# Shaping an antibody Fv around a tryptophan loop

A tryptophan followed by two lysines occupies a loop of the target, a bacterial HTH arsR-type domain-containing protein. The binder is an antibody Fv. Every structure here is predicted, and the outcomes are computed from those structures rather than measured.

Target sequence: MTKEFADLAKFLRVAGEDNRLKILCILKDGEHCVCEIVDNLDLPQNLISTHLKALKELKLVESRKEWKKVYYSVNKKTFKKYNSLLTNFLKNYE

Starting binder: VH: EVKLEESGGGLVQPGGSMKLSCAASGFTSDNFELNWVRQSPEKGLEWVAEIRIDGDDEAIYYAESVKERFTILRDDSKSSVYLQMNSLRAEDTGIYYCSRYAPDDGGYYISGFDVWGAGTTVTVSS VL: DIQMTQSPTSLSASVGETVTITCRTSENVHSDLTWYQQKQGKSPQVLVYNAKRLADGVPSRFSGSGSGTQYSLKINSLQPEDFGTYYCQHDFRLPPTFGGGTKLEIK

The two are predicted to dock like this:
């Protein structure tokens, strides 16, 4: 099993979870604070925190702190990497 | 247990100065924040200032109505935060509380002031 | 600054009644809203975090609701210790601001 296959598989597992995918959709338009993410998803705060941590461990999102607020944004470089991996994988099927 | 106790209030003439103290106990973290909130019959509850320590970073924030007149100071050796108030005005009259926000368990917020002192009264009057 | 408008300003009610206090915000505060109770001569005490989350030790007869620009605090089956003044507060962005208060008095 290649490193590229393992990386792609982990990306699909992590980003493909329903709530994490919804978080990524919220962040599509730019940076948002955690309060906005919790408000949009109507999920327990600790569950949102767990999802954001999983996304951040793969560097799919970045965070910054300002005042008492934590803001999240999409890491476009990481998404370019996984876009390339996914595109190359899919070329093997039609 | 975090406990907060204010002192230093009293009567002062307009244009005068006063220094409030907040003695804090029970802090055990490198992360630290404390707020001054005041209360008057005319304006109700009004946030005044905040000091926030996040690791090595110190940030201080002021309400626009007190900016450049009030200064927040910290003395770690005495576990105290001070509010130096200069150029006092009648509208600064009120009960001054020190308070803190509930700790954020994962960097993702519990909000609201969960610890308050008993308050110290400042009266700015001729 | 985000303006916080509470209604009613004051309210008289009997023990055992259910009351609702509202807080309207001039901007969406994304449920970053706290309810406090202040008894005569005391400092405020937190009741509800994040619009809906009861603070530890607060009786379940208290509940928060709302989203966007409109939030409510409901008190079921009023008890003698519930009389006092209630405040809402946002901290979505600087500066945090408070509502003008709702004084709840015994009828």
């Amino acid at each position: 099993m290649t490193k590229e296959f393992a990386d792609l598989a982990k990306f699909l597992r992590v980003a493909g979870e329903d709530n994490r995918l919804k978080i990524l959709c919220i962040l599509k338009d730019g940076e948002h604070c955690v309060c906005e993410i919790v408000d949009n998803l109507d999920l327990p705060q600790n569950l949102i925190s767990t999802h954001l941590k999983a996304l951040k461990e793969l560097k799919l999102v970045e965070s910054r702190k300002e005042w008492k607020k934590v803001y999240y944004s999409v890491n476009k470089k990481t998404f370019k990497k996984y876009n390339s991996l996914l595109t190359n994988f899919l070329k093997n099927y039609e | 247990e975090v406990k907060l106790e204010e002192s230093g209030g009293g009567l002062v003439q307009p244009g005068g100065s006063m220094k409030l103290s907040c003695a804090a106990s029970g802090f055990t973290s490198d992360n630290f924040e404390l707020n001054w909130v005041r209360q008057s019959p005319e304006k109700g509850l009004e946030w005044v200032a905040e000091i926030r320590i996040d690791g090595d970073d110190e940030a201080i924030y002021y309400a626009e109505s007190v900016k450049e007149r009030f200064t927040i100071l910290r003395d770690d050796s005495k576990s105290s935060v001070y509010l130096q108030m200069n150029s006092l005005r009648a509208e600064d009259t009120g009960i001054y509380y020190c308070s803190r926000y509930a700790p954020d368990d994962g960097g993702y917020y519990i909000s609201g002031f969960d610890v308050w002192g008993a308050g110290t009264t400042v009266t700015v009057s001729s | 600054d985000i303006q916080m408008t509470q209604s009613p300003t004051s309210l008289s009610a009997s023990v055992g009644e259910t009351v609702t206090i509202t807080c309207r915000t001039s901007e969406n505060v994304h449920s970053d809203l706290t309810w406090y109770q202040q008894k005569q001569g005391k400092s405020p005490q937190v009741l509800v975090y994040n619009a809906k989350r009861l603070a530890d030790g607060v009786p379940s007869r208290f509940s928060g609701s709302g989203s966007g620009t409109q939030y409510s605090l409901k008190i079921n089956s009023l008890q003698p210790e519930d009389f006092g003044t209630y405040y809402c507060q946002h901290d979505f962005r600087l500066p945090p601001t408070f509502g003008g208060g709702t004084k709840l008095e015994i009828k």

HC and LC mark the binder's heavy and light chains, each numbered sequentially. Residues without a chain label belong to the target.

## 1. LC Phe92→Leu/Arg93→Phe

Problem: Is LC Phe92→Leu/Arg93→Phe predicted to improve on the starting design?

Solution: No, it is a step backward. In CDR-L3, LC Phe92 rests against Cys33, Cys35 and Glu36, whereas leucine only grazes the area. LC position 93 makes little contact either way, so losing the ring's broad face is the likelier cause.

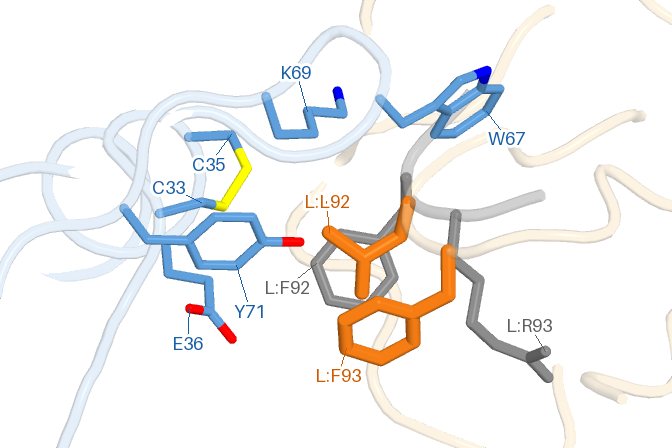
LC Phe92→Leu/Arg93→Phe near Cys33, Cys35, Glu36 and Trp67, with old side chains gray, new ones orange and target residues blue. Each close-up shows one of several predicted models, with close polar atoms joined by dashes; some don't hold up in repeat predictions, and the text doesn't count them.

## 2. HC Ser111→Ile, LC Phe92→Tyr/Arg93→Lys

Problem: If I introduce HC Ser111→Ile and LC Phe92→Tyr/Arg93→Lys, does predicted binding go down?

Solution: No, it holds steady. The tyrosine gives up Cys33 but hydrogen-bonds to Glu36, while the isoleucine loses serine's hydrogen bond to Lys68. HC Glu50 gains a salt bridge to that lysine. Gains and losses may cancel, and the starting design remains the running best.

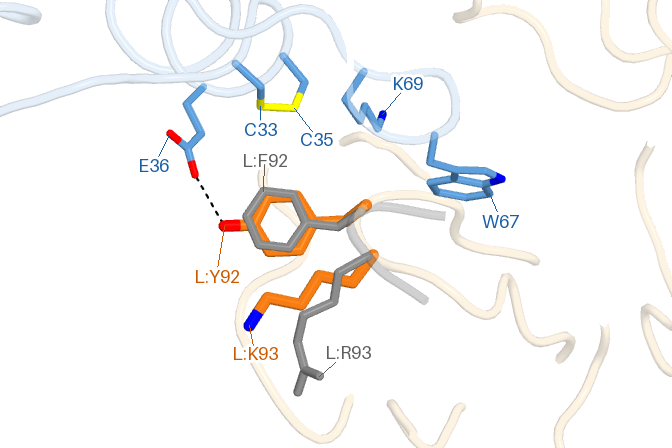
LC Phe92→Tyr/Arg93→Lys near Cys35, Glu36 and Trp67.

## 3. HC Arg52→Asn/Tyr101→Asp, LC Asp91→Leu

Problem: Is the binder expected to bind better with HC Arg52→Asn/Tyr101→Asp and LC Asp91→Leu?

Solution: No, about the same. LC position 91 loses its salt bridge to Lys68, and HC Asn52 gives up arginine's packing against Trp67 and Lys68. The pose shifts, breaking the salt bridge to Lys65, but HC Asp101, HC Glu33 and HC Glu50 now pair with Lys68, perhaps compensating.

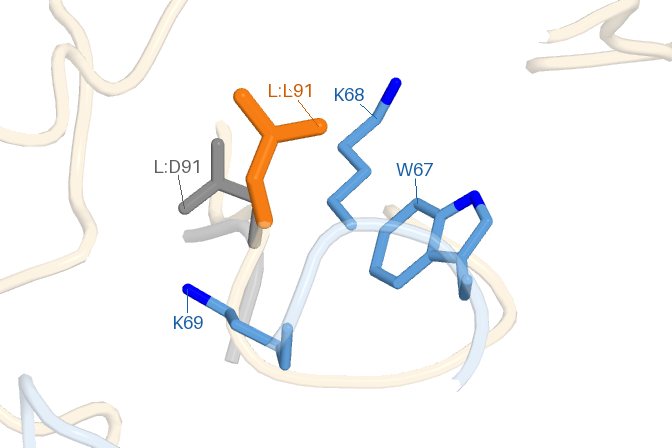
LC Asp91→Leu beside Trp67, Lys68 and Lys69.

## 4. HC Tyr108→Phe/Tyr109→Phe, LC His30→Tyr

Problem: How would you describe the predicted impact of HC Tyr108→Phe/Tyr109→Phe and LC His30→Tyr?

Solution: Negligible, most likely. In CDR-H3, HC position 108 moves from Val34 and Ser49 to Gln45, and HC position 109 keeps its backbone hydrogen bond to Gln45. LC Tyr30 still lies against Glu36 and Asp39, without histidine's hydrogen bond. These aromatic swaps seem tolerable together.

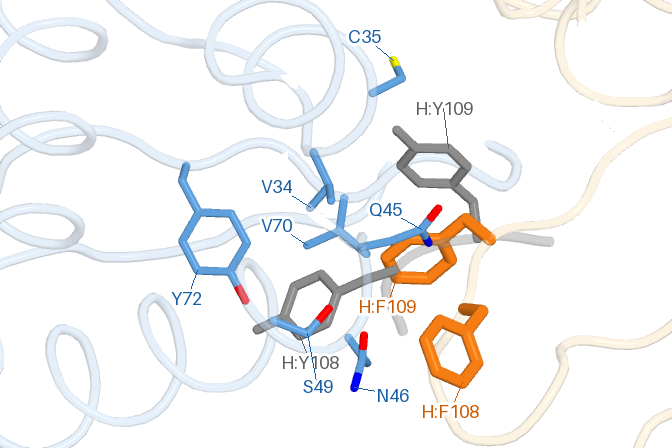
HC Tyr108→Phe/Tyr109→Phe near Val34, Gln45 and Ser49.

## 5. HC Arg52→Glu, LC Phe92→Tyr/Pro96→Ile

Problem: Is the modelled binder improved by HC Arg52→Glu and LC Phe92→Tyr/Pro96→Ile?

Solution: It appears not; predicted binding worsens. In CDR-H2, HC Glu52 only brushes Trp67 and Lys68, where arginine lay against both, and HC Asp54 loses its salt bridge to Lys65. LC Tyr92 again bonds to Glu36, and LC Ile96 keeps proline's contact with Trp67. No single change can be blamed.

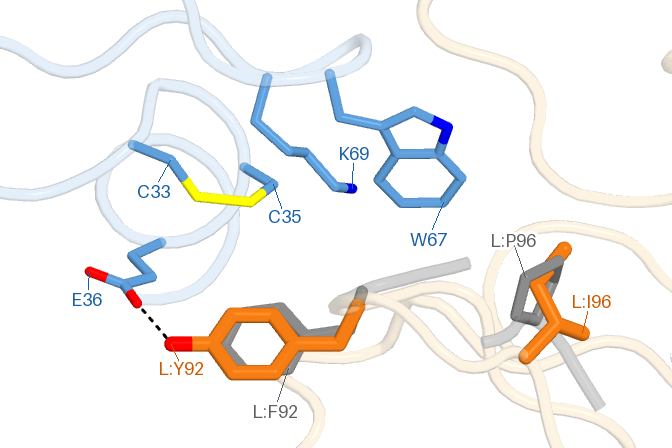
LC Phe92→Tyr/Pro96→Ile near Cys35, Glu36 and Trp67.

## 6. HC Tyr108→Trp, LC Arg53→Tyr/Leu94→Arg

Problem: Is HC Tyr108→Trp with LC Arg53→Tyr/Leu94→Arg predicted to improve on the running best?

Solution: No, it is a step backward. The complex cannot be placed reliably, so no new contacts explain the result. The changes add bulk by Val34 and Ser49 and put charge where LC Leu94 meets Trp67; either could be disruptive. LC Arg53 has no steady contact to lose.

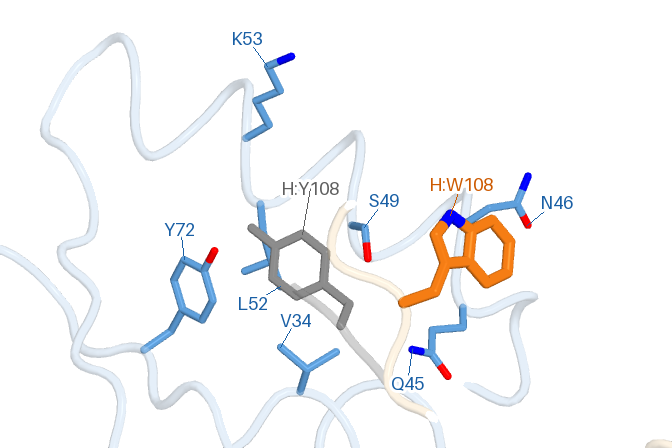
HC Tyr108→Trp near Val34, Gln45 and Ser49.

## 7. HC Glu33→Tyr/Asp54→Glu, LC Phe92→Tyr

Problem: If I introduce HC Glu33→Tyr/Asp54→Glu and LC Phe92→Tyr, does predicted binding go down?

Solution: No, it goes up. LC Tyr92 keeps a ring against Cys35 and Glu36 and adds a hydrogen bond to the latter. The longer HC Glu54 preserves the salt bridge to Lys65, while HC position 33 makes no lasting contact before or after. The tyrosine at LC position 92 brings no net gain in variants 2 and 5, so credit goes to the combination. All three changes enter the new running best.

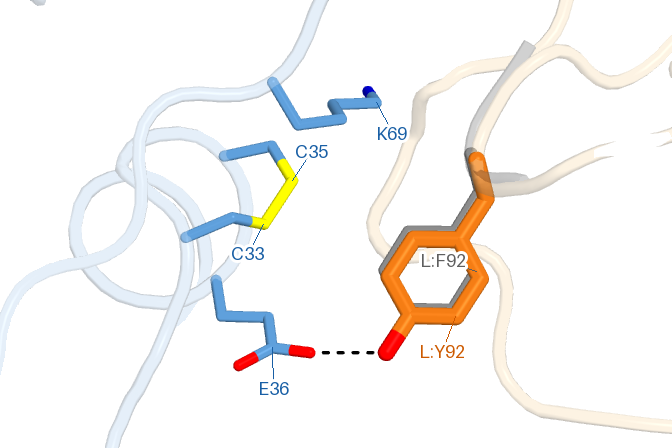
LC Phe92→Tyr beside Cys33, Cys35 and Glu36.

## 8. HC Tyr109→Leu, LC Arg93→Lys

Problem: Is the binder expected to bind better with HC Tyr109→Leu and LC Arg93→Lys?

Solution: No, about the same. Leucine drops the tyrosine's contacts with Lys68 and Lys69 but keeps its packing and backbone hydrogen bond at Gln45, which may matter more. LC Lys93, like arginine, merely skims Trp67.

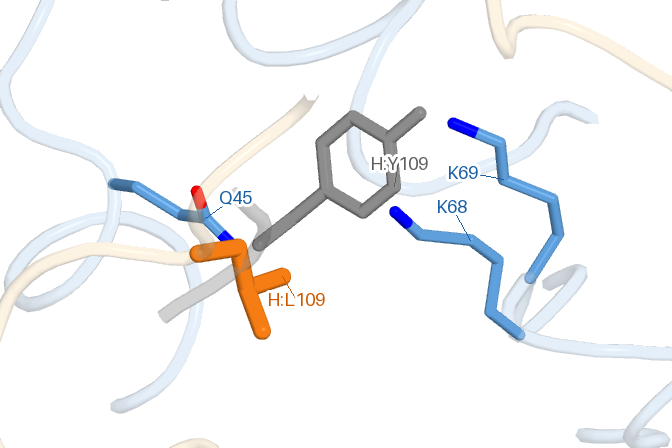
HC Tyr109→Leu near Gln45, Lys68 and Lys69.

## 9. HC Arg52→Glu/Tyr109→Leu/Ser111→Ile

Problem: How would you describe the predicted impact of HC Arg52→Glu/Tyr109→Leu/Ser111→Ile?

Solution: Strongly negative, most likely. HC Glu52 turns a like-charge encounter with Lys65 into a salt bridge, which looks favorable. However, HC Leu109 now loses the backbone bond to Gln45 as well as both lysine contacts, and HC Ile111 loses serine's faint contact with Lys68. A disturbed CDR-H3 may outweigh the better charge match.

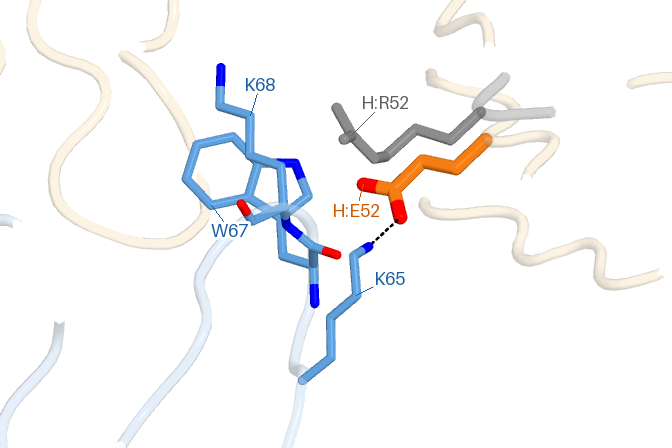
HC Arg52→Glu near Lys65, Trp67 and Lys68.

## 10. HC Tyr101→Arg, LC Tyr92→Trp/Arg93→Ser

Problem: Is the modelled binder improved by HC Tyr101→Arg and LC Tyr92→Trp/Arg93→Ser?

Solution: It appears not; predicted binding worsens sharply. HC Arg101 gives up the ring's packing against Trp67 and Lys68 and brings positive charge near a lysine. LC Trp92 trades Glu36 for Cys33 and Lys69, LC Ser93 stays peripheral, and LC Asp32 loses its salt bridge to Lys69. Several of these losses probably add up.

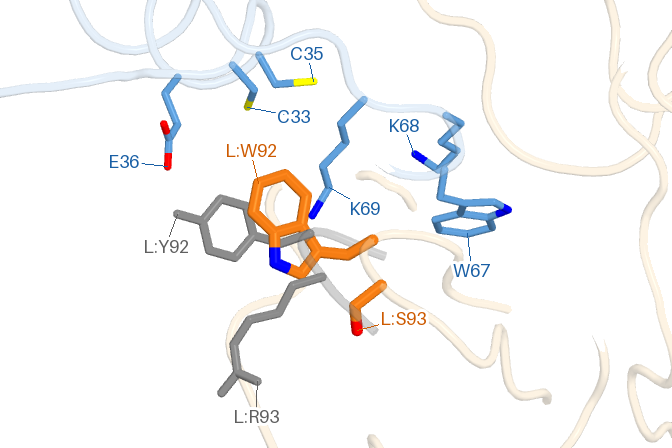
LC Tyr92→Trp/Arg93→Ser near Cys33, Cys35, Glu36 and Lys69.

## 11. LC Asn28→Asp/Ser31→Ala/Asp91→Asn

Problem: Is LC Asn28→Asp/Ser31→Ala/Asp91→Asn predicted to improve on the running best?

Solution: No, it is a step backward. Neutral LC Asn91 keeps the backbone bond to Lys69 but loses the Lys68 salt bridge and the Trp67 contact. LC Asp28 sets a negative charge near Asp39, which LC position 31 only brushes either way. Both charge changes plausibly hurt.

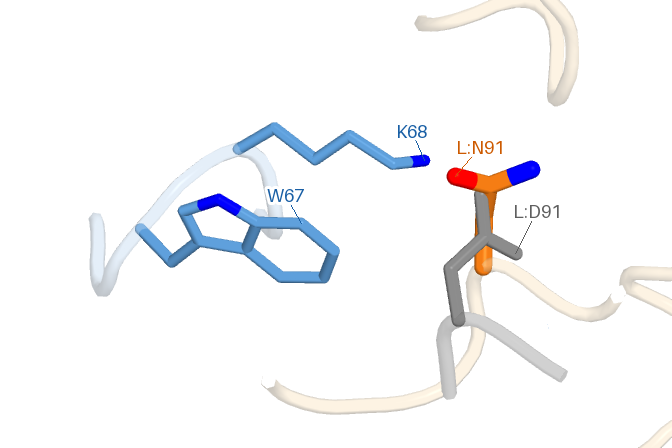
LC Asp91→Asn beside Trp67 and Lys68.

## 12. HC Gly106→Asp, LC Asp91→Leu

Problem: If I introduce HC Gly106→Asp and LC Asp91→Leu, does predicted binding go down?

Solution: Yes, it drops. HC position 106 goes from grazing Asn46 to grazing Val70. LC Leu91 loses its packing and salt bridge at the tryptophan loop, and HC Tyr109 loses its bond to Gln45. LC Asp32 picks up Lys68, apparently without making up the difference.

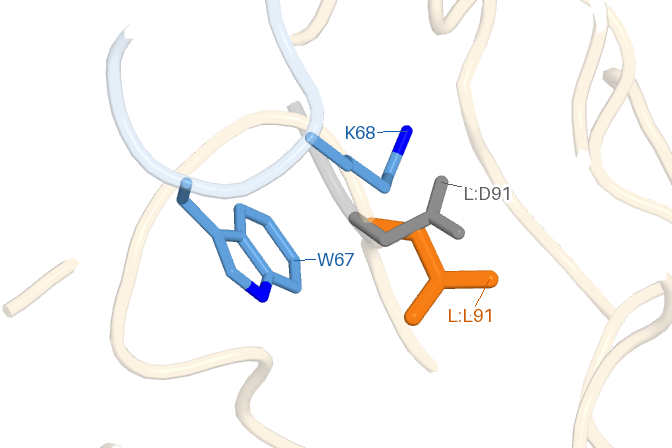
LC Asp91→Leu beside Trp67 and Lys68.

## 13. HC Arg52→Ser/Tyr109→Leu, LC Leu94→Met

Problem: Is the binder expected to bind better with HC Arg52→Ser/Tyr109→Leu and LC Leu94→Met?

Solution: No, worse. Serine removes the positive charge near Lys65 but also abandons Trp67 and Lys68. HC Leu109 holds Gln45 as in variant 8, and LC Met94 still meets Trp67. The short serine is a plausible culprit, though it is not tested alone.

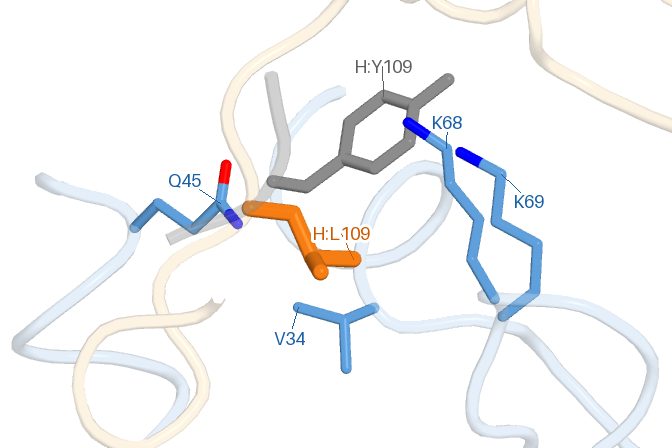
HC Tyr109→Leu near Val34, Gln45, Lys68 and Lys69.

## 14. LC Asp91→Leu/Arg93→Lys

Problem: How would you describe the predicted impact of LC Asp91→Leu/Arg93→Lys?

Solution: Negative, most likely. LC Leu91 keeps Trp67 and the backbone bond to Lys69 but loses Lys68, and HC Arg52 leaves the loop. LC Lys93 changes little, so suspicion falls on the missing acid. Variant 3 tolerates this leucine, but there several heavy-chain acids take over Lys68.

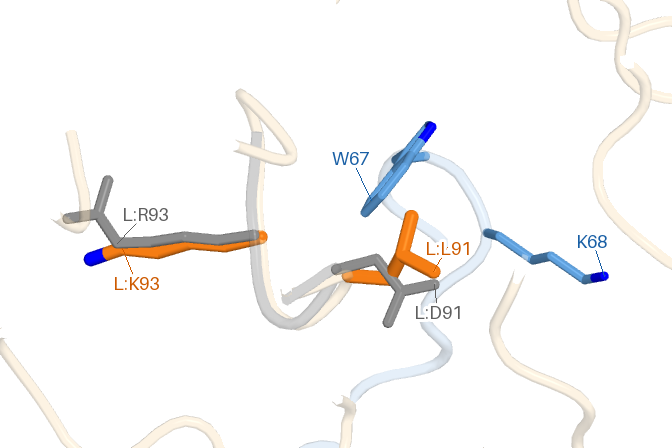
LC Asp91→Leu/Arg93→Lys near Trp67 and Lys68.

## 15. HC Arg52→Glu/Gly106→Asp

Problem: Is the modelled binder improved by HC Arg52→Glu/Gly106→Asp?

Solution: It appears so. Where glycine only brushes Asn46, HC Asp106 forms a salt bridge with Lys56, a hydrogen bond to Tyr72 and a backbone bond to Ser49. HC Gly107 also bonds to Tyr72, and HC Tyr109 leaves the lysines for Val34 and Cys35. HC Glu52 keeps Trp67 without setting a positive charge beside Lys65. Both changes also appear in poorer variants, so their benefit seems to depend on context. Both are carried forward.

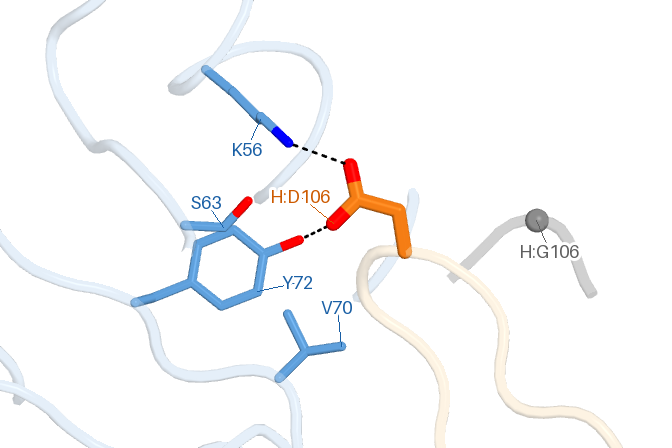
HC Gly106→Asp near Lys56, Val70 and Tyr72, with the old binder laid onto the new pose.

## What this target wants

Variant 15 is the overall best, carrying HC Glu33→Tyr/Arg52→Glu/Asp54→Glu/Gly106→Asp and LC Phe92→Tyr. It is predicted to bind far better than the start, with moderate confidence in the interface.

Final binder: VH: EVKLEESGGGLVQPGGSMKLSCAASGFTSDNFYLNWVRQSPEKGLEWVAEIEIEGDDEAIYYAESVKERFTILRDDSKSSVYLQMNSLRAEDTGIYYCSRYAPDDDGYYISGFDVWGAGTTVTVSS VL: DIQMTQSPTSLSASVGETVTITCRTSENVHSDLTWYQQKQGKSPQVLVYNAKRLADGVPSRFSGSGSGTQYSLKINSLQPEDFGTYYCQHDYRLPPTFGGGTKLEIK

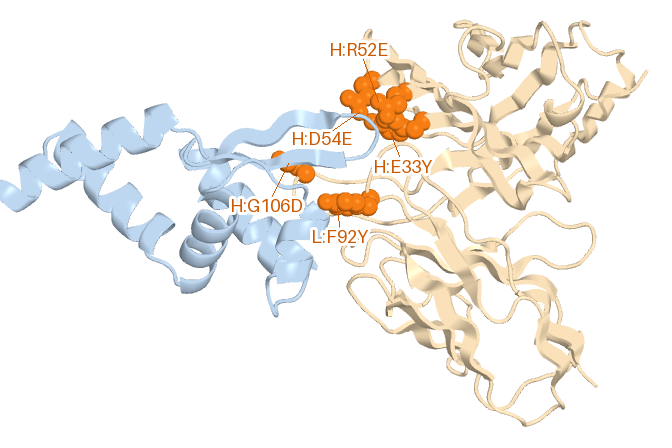
The final complex, with the target pale blue, the binder pale orange and changed side chains as orange spheres.

The predictions favor surrounding Trp67 with side chains that can lie against its ring: HC Tyr61, LC Leu94, LC Pro96 and HC Glu52, with HC Glu50 adding a hydrogen bond. They favor acids facing the lysines: HC Glu54 for Lys65, LC Asp91 for Lys68, LC Asp32 for Lys69 and HC Asp106 for Lys56. LC Tyr92 suits Cys33, Cys35 and Glu36, while HC position 109 seems best with its backbone bond to Gln45 intact.

They disfavor combinations that neutralize LC Asp91, put leucine or tryptophan at LC position 92, place arginine at HC position 101 or LC position 94, or add an acid beside Asp39. Every variant combines changes, so these preferences remain inferences.